# Variants of a minibinder against a Campylobacter XRE-family regulator

The target was an XRE-family transcriptional regulator from Campylobacter, possibly a single domain of it.

Target sequence: MPGINYKDVLKEQLKDEEFKKEYDTLKDEFDLLNGLLKARNEANLTQASLAAKMGIKQSAVARIESGKLDIKYSTILSYLNACGKKIAII

Starting binder sequence: HLTYKEQYEEAQEALIGIKVLEARRLRRQGIDSHDAALDSAKRVFRELFGVSYDELEDAYEASRQ

Here is the predicted structure of the unmutated complex.
């Protein structure tokens, strides 16, 4: 196991402008994924029951929630609609 | 001292940083794949912290039951 405090390493990496741009982009993507997970939990749905409402396989819901980035917009909308949620531009 | 939520949030910050580094490393090897970078980042996370990122996510999910 590395003896380096990762928080200190991250702080140093974030000083690099290009690293920070990449980090912030990825953080926005993870914020979306966290929103999806929250929506499913607030709807009291398991991956299996959400998949059933969406008409897809449970493995497809797991893939959506895994952090893979090539999720279609229509898929995200179907996920949120099944959870009783909507997307808003703010 | 950390709640499950706080532990997951800290883990996620670490994973995001690791993923940026792994994406850069893989691109230098000619591999420009988000899936490959994420898979590699989760492997590095486990080596650094001794626990699986997916297990921390599952623990947080379970704590809300």
């Amino acid at each position: 196991m590395p003896g380096i405090n990762y928080k200190d390493v991250l702080k140093e990496q974030l000083k690099d402008e290009e690293f920070k741009k990449e980090y912030d982009t990825l953080k926005d993507e993870f914020d979306l994924l966290n929103g999806l997970l929250k929506a499913r939990n607030e709807a009291n749905l398991t991956q299996a029951s959400l998949a059933a409402k969406m008409g897809i396989k449970q493995s497809a819901v797991a893939r959506i929630e895994s952090g893979k980035l090539d999720i279609k917009y229509s898929t995200i909308l179907s996920y949120l609609n099944a959870c009783g949620k909507k997307i808003a531009i703010i | 001292h950390l709640t499950y939520k706080e532990q997951y949030e800290e883990a996620q910050e670490a994973l995001i940083g690791i993923k940026v580094l792994e994406a850069r490393r893989l691109r230098r090897q000619g591999i420009d794949s988000h899936d490959a970078a994420l898979d590699s980042a989760k492997r590095v996370f486990r080596e650094l912290f001794g626990v699986s990122y997916d297990e921390l996510e599952d623990a947080y999910e379970a704590s809300r039951q």

All structures and effects on binding were computed rather than measured, and each outcome reflects how a predicted interface was rated.

1. The Y8E mutant, edited in helix 1 of the binder, was a far poorer predicted binder than the starting design, which served as the first template. Y8 had formed a hydrogen bond with target N34. With glutamate there, the binder could not be placed reliably on the target, so loss of that bond or of the aromatic ring was only a possible cause. The edit was not kept.

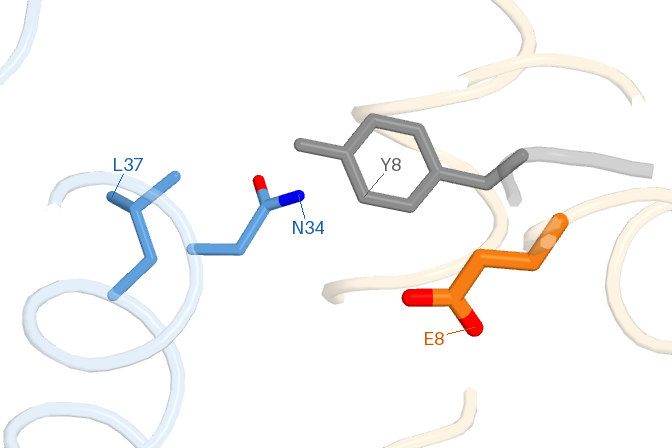
Y8E beside target N34 and L37, with the old side chain in gray, the new one in orange and target residues in blue. Throughout, dashed lines are the polar contacts of just the one model drawn; the description keeps to bonds found in a majority of the models.

2. D35K, in helix 2, ranked far worse than the template and was dropped. The aspartate had rested against target K68, whereas the mutant gave no dependable model of the complex. A lysine here would bring two positive charges together, which made repulsion a plausible explanation.

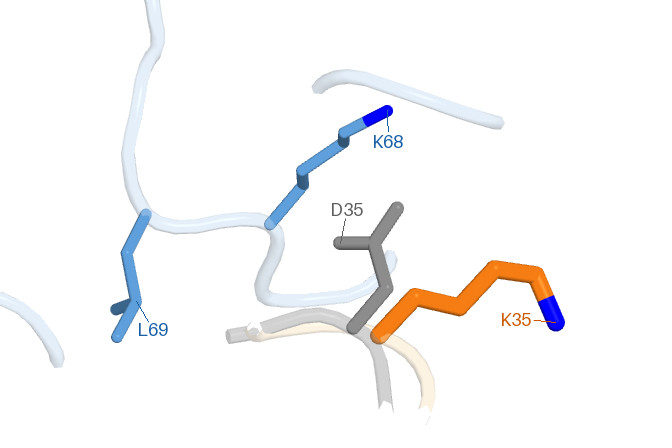
The D35K edit with target K68 and L69.

3. The helix 1 edit R24Y was expected to reduce affinity. R24 had formed salt bridges with target D16 and E22 while lying against target F19. The mutant's binding position was uncertain, but tyrosine has no positive charge to offer this acidic patch, which may account for the result. Arginine was retained.

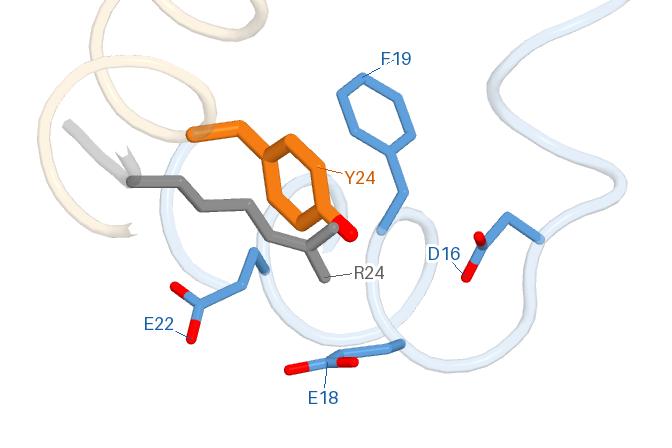
R24Y shown with target D16, E18, F19 and E22.

4. With Y53L, in helix 3, the modelled interface deteriorated sharply, and the template stayed as it was. Y53 had only grazed target F30, and no trustworthy placement emerged for the mutant. So slight a contact did not explain so large an effect, although the tyrosine may have supported the binder's own fold.

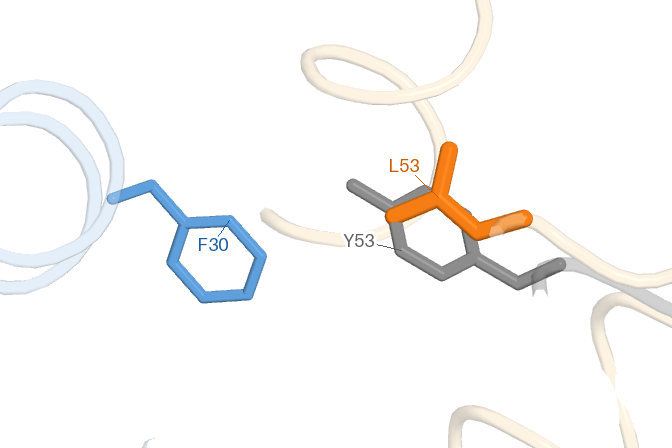
Y53L near target F30.

5. E57K, also in helix 3, gave a far better predicted binder. The glutamate had made only marginal contact with target L37, whereas the lysine formed a hydrogen bond to the backbone of target E65. Lysine can donate such a bond to a carbonyl oxygen, and its charge probably suited the neighbourhood of an acidic residue better. Elsewhere, binder D35 gained a hydrogen bond to the backbone of target L69 and binder F49 settled against target I4, while binder R24 lost its salt bridge with target D16. This mutant became the template.

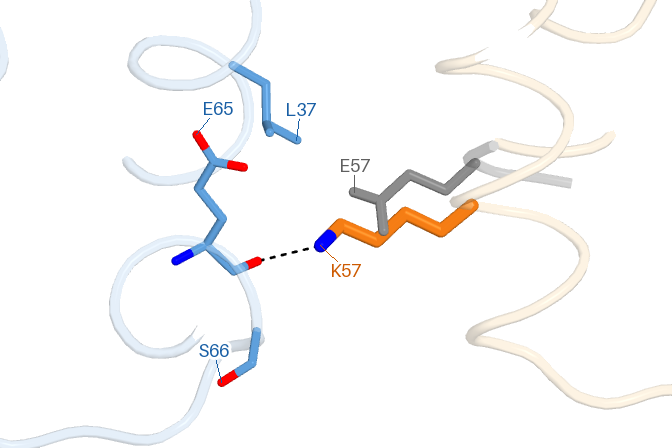
The E57K edit with target L37, E65 and S66.

6. The L15Y mutant, altered in helix 1, ranked worse than the new template and was set aside. Both side chains lay against target F30, so the differences appeared elsewhere. In helix 2, binder D35 lost its contacts with target K68 and L69, and binder L38 left target G67. In helix 1, binder L21 reached target Q13 and binder R24 regained target D16. The larger ring may have shifted the binder at the expense of helix 2.

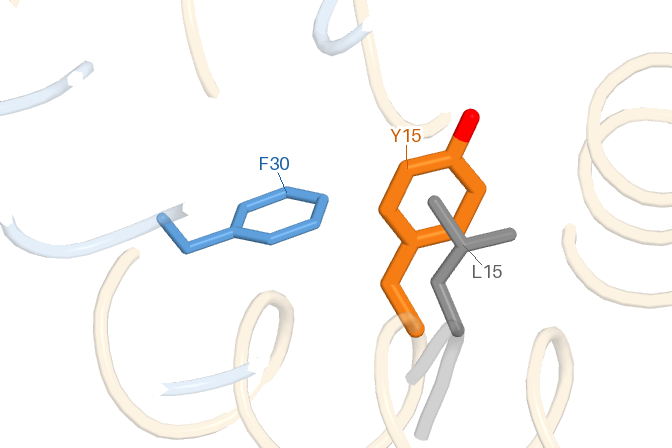
L15Y next to target F30.

7. I18L, in helix 1, left predicted affinity essentially unchanged. Leucine sat more fully against target Y6, which isoleucine had only brushed in the template, but the hydrogen bond from binder D35 to the target L69 backbone disappeared. Either aliphatic side chain seemed adequate beside this ring, and isoleucine stayed.

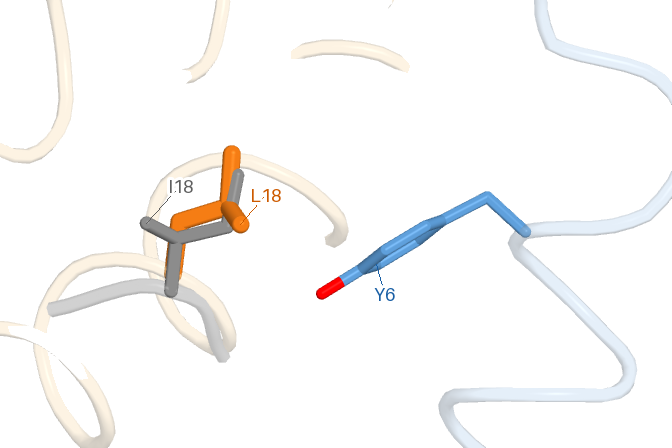
I18L beside target Y6.

8. Q12S, in helix 1, produced a poorer predicted binder and was not carried forward. Glutamine had both leaned on target F30 and hydrogen-bonded to target N34, whereas serine, probably too short to reach either, held no lasting contact. Binder R64 also lost touch with target N41. New packing of binder Y8 against target N34 and of binder L56 against target M1 evidently did not compensate.

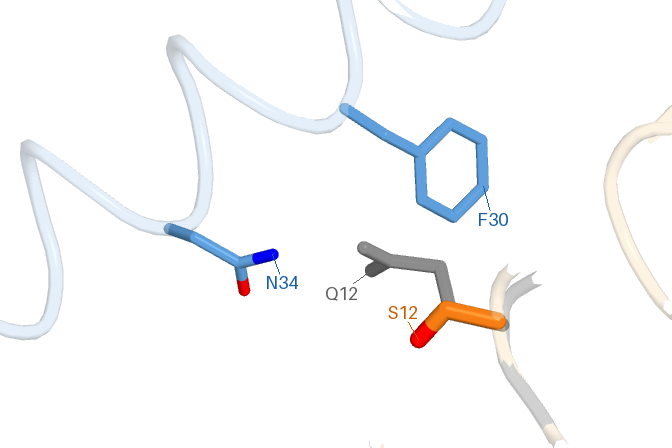
The Q12S edit with target F30 and N34.

9. The modelled interface deteriorated with the helix 2 edit K42A. Lysine had donated a hydrogen bond to the backbone of target S66, and alanine made no persistent contact. Binder D35 and L38 also let go of the target's G67 to L69 loop, suggesting that K42 helped hold helix 2 there. Binder L21, R24 and Y53 gained contacts with target Q13, D16 and F30, respectively, without offsetting the loss. The template kept its lysine.

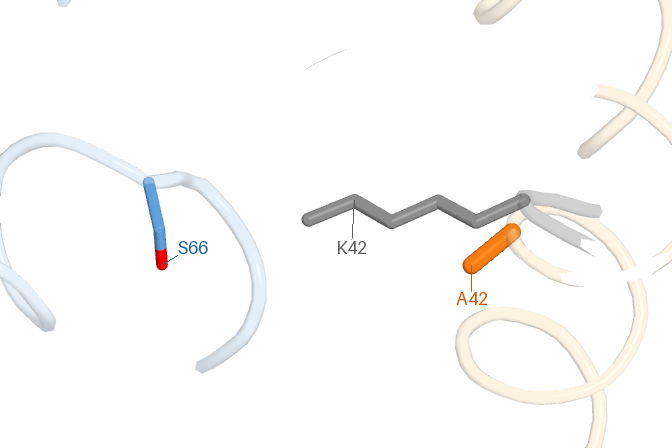
K42A shown with target S66.

10. D39T, in helix 2, ranked about level with the template and was not adopted. The aspartate's salt bridge with target K68 was lost, and threonine put nothing steady in its place. The bond between binder D35 and the target L69 backbone went as well. The salt bridge apparently contributed little, as is common for charge pairs that compete with water.

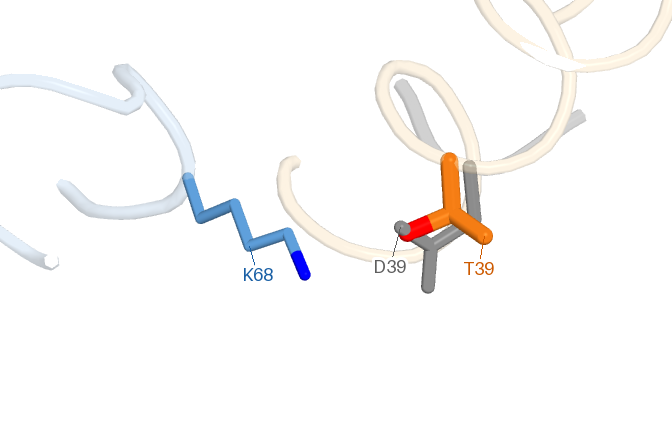
D39T beside target K68.

11. The R64G edit, at the end of helix 3, was expected to have little effect on affinity. Arginine had lain against target N41, while glycine did not engage the target, and binder E61 came close to the like charge of target E65. The arginine contact thus appeared dispensable, but the edit offered no advantage and was left out.

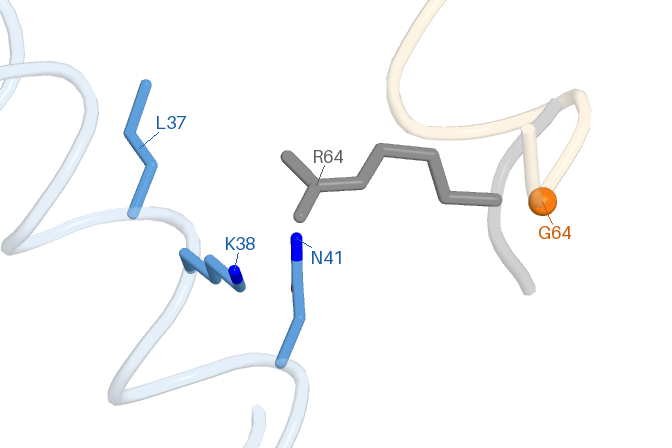
R64G with target L37, K38 and N41.

12. E61W, in helix 3, was expected to enhance affinity. The glutamate had touched target L37 and formed a salt bridge with target R40. Tryptophan gave up that bridge but spread across target L37, K38 and N41, with a backbone hydrogen bond to N41. Its broad ring presumably covered enough of this target helix, including the nonpolar part of K38, to outweigh the lost charge pair and the lost bond from binder D35 to the target L69 backbone. The E57K/E61W mutant became the template.

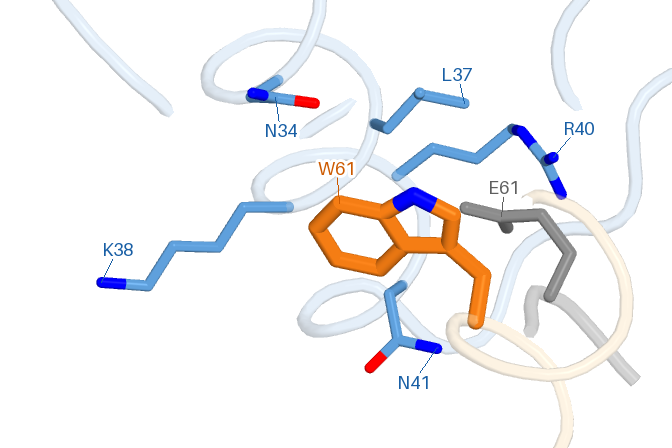
The E61W edit among target N34, L37, K38, R40 and N41.

13. H34V, in helix 2, was neither a better nor a poorer predicted binder than this template. Histidine had rested on target L69, which the smaller valine scarcely reached, and binder Q7 lost its contact with target M1. Close packing at this position seemed to matter little, and histidine was kept.

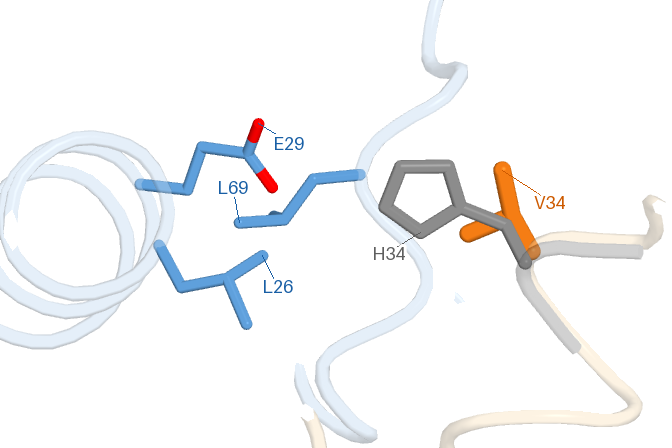
H34V shown with target L26, E29 and L69.

14. L15Y, now made on the E57K/E61W template, again ranked worse and was discarded. Tyrosine preserved the contact with target F30, and binder I18, L21 and R24 gained interactions with target Y6, Q13 and D16, respectively. However, binder Q7 parted from target M1, and binder E10 and K42 lost their hydrogen bonds to the backbone of target I4 and S66. As before, the losses lay away from the edited residue.

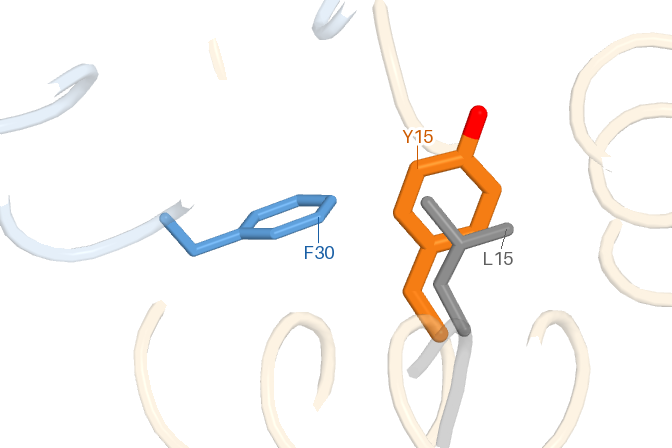
L15Y in the E57K/E61W template, beside target F30.

15. The L15F mutant was also a poorer predicted binder, so leucine remained. Phenylalanine still met target F30, but binder Q7, E10 and K42 lost the same contacts as with tyrosine. Binder E13 gained a backbone hydrogen bond with target Y23, and binder R24 paired with target D16. Because phenylalanine lacks tyrosine's hydroxyl, the bulk or shape of the ring was the likelier problem in both cases.

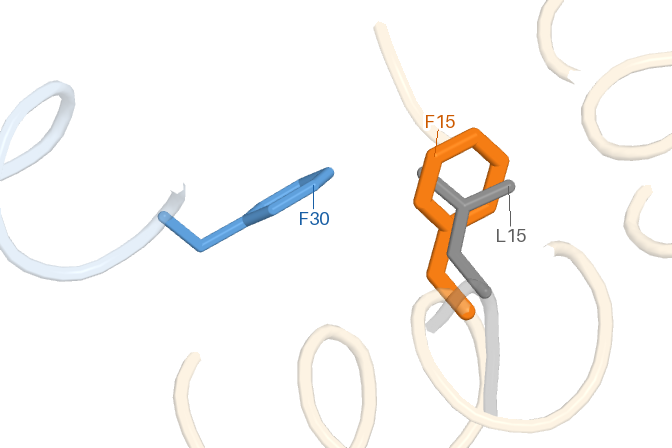
L15F next to target F30.

16. With R64Q, in helix 3, the ranking hardly moved, and the template was retained. Glutamine only skimmed target N41, where arginine had packed, and binder D35 recovered its hydrogen bond to the target L69 backbone. Together with R64G, this suggested that the interface depended little on the side chain at position 64.

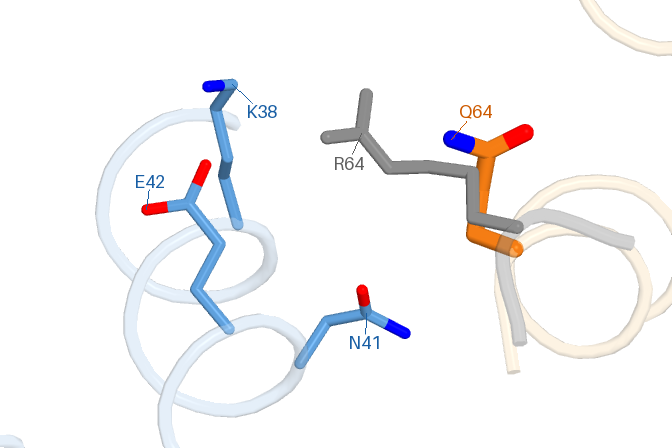
R64Q with target K38, N41 and E42.

17. Y8R, in helix 1, was expected to reduce affinity and was rejected. Tyrosine had both hydrogen-bonded to target N34 and packed against it, whereas arginine kept only the hydrogen bond. Since side chains of either charge had now ranked below tyrosine, the position probably favoured a neutral ring, with hydrogen bonding alone being insufficient.

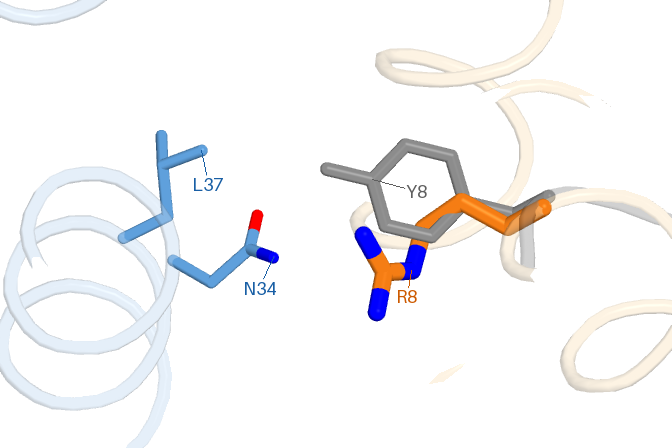
Y8R beside target N34 and L37.

The best design overall was E57K/E61W, which ranked far better than the starting design and had a confidently predicted interface.

Final binder sequence: HLTYKEQYEEAQEALIGIKVLEARRLRRQGIDSHDAALDSAKRVFRELFGVSYDELKDAYWASRQ

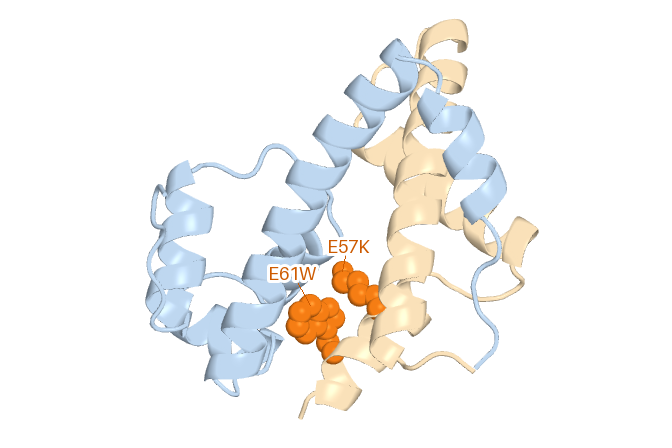
The whole final complex, with the target in pale blue, the binder in pale orange and the side chains changed by E57K/E61W as orange spheres.

Against this target, the predictions favoured a binder whose helix 1 laid nonpolar side chains along an aromatic-rich surface. Binder A14 and I18 met target Y6, while binder L15, I16, V20 and L21 together covered target F19, Y23, L26 and F30. Among the positions tested on this helix, 15 preferred leucine to an aromatic ring, and 18 accepted isoleucine or leucine. Beside this patch, the preferred residues were tyrosine at 8 and glutamine at 12, each combining packing with a hydrogen bond to target N34, and arginine at 24, facing target E22.

On helices 2 and 3, the predictions favoured lysines at binder positions 42 and 57, able to reach the backbone of target S66 and E65, and a broad aromatic side chain at 61, lying across target L37, K38 and N41. They also favoured keeping aspartate at 35, near target R63 and K68, and tyrosine at 53, whose role the contacts did not reveal. Binder positions 34, 39 and 64 tolerated the replacements tried. For predicted affinity, the changes to avoid were a charged residue at 8, shortened side chains at 12 or 42, aromatic rings at 15 or 24, a positive charge at 35, leucine at 53, and a return to glutamate at 57 or 61.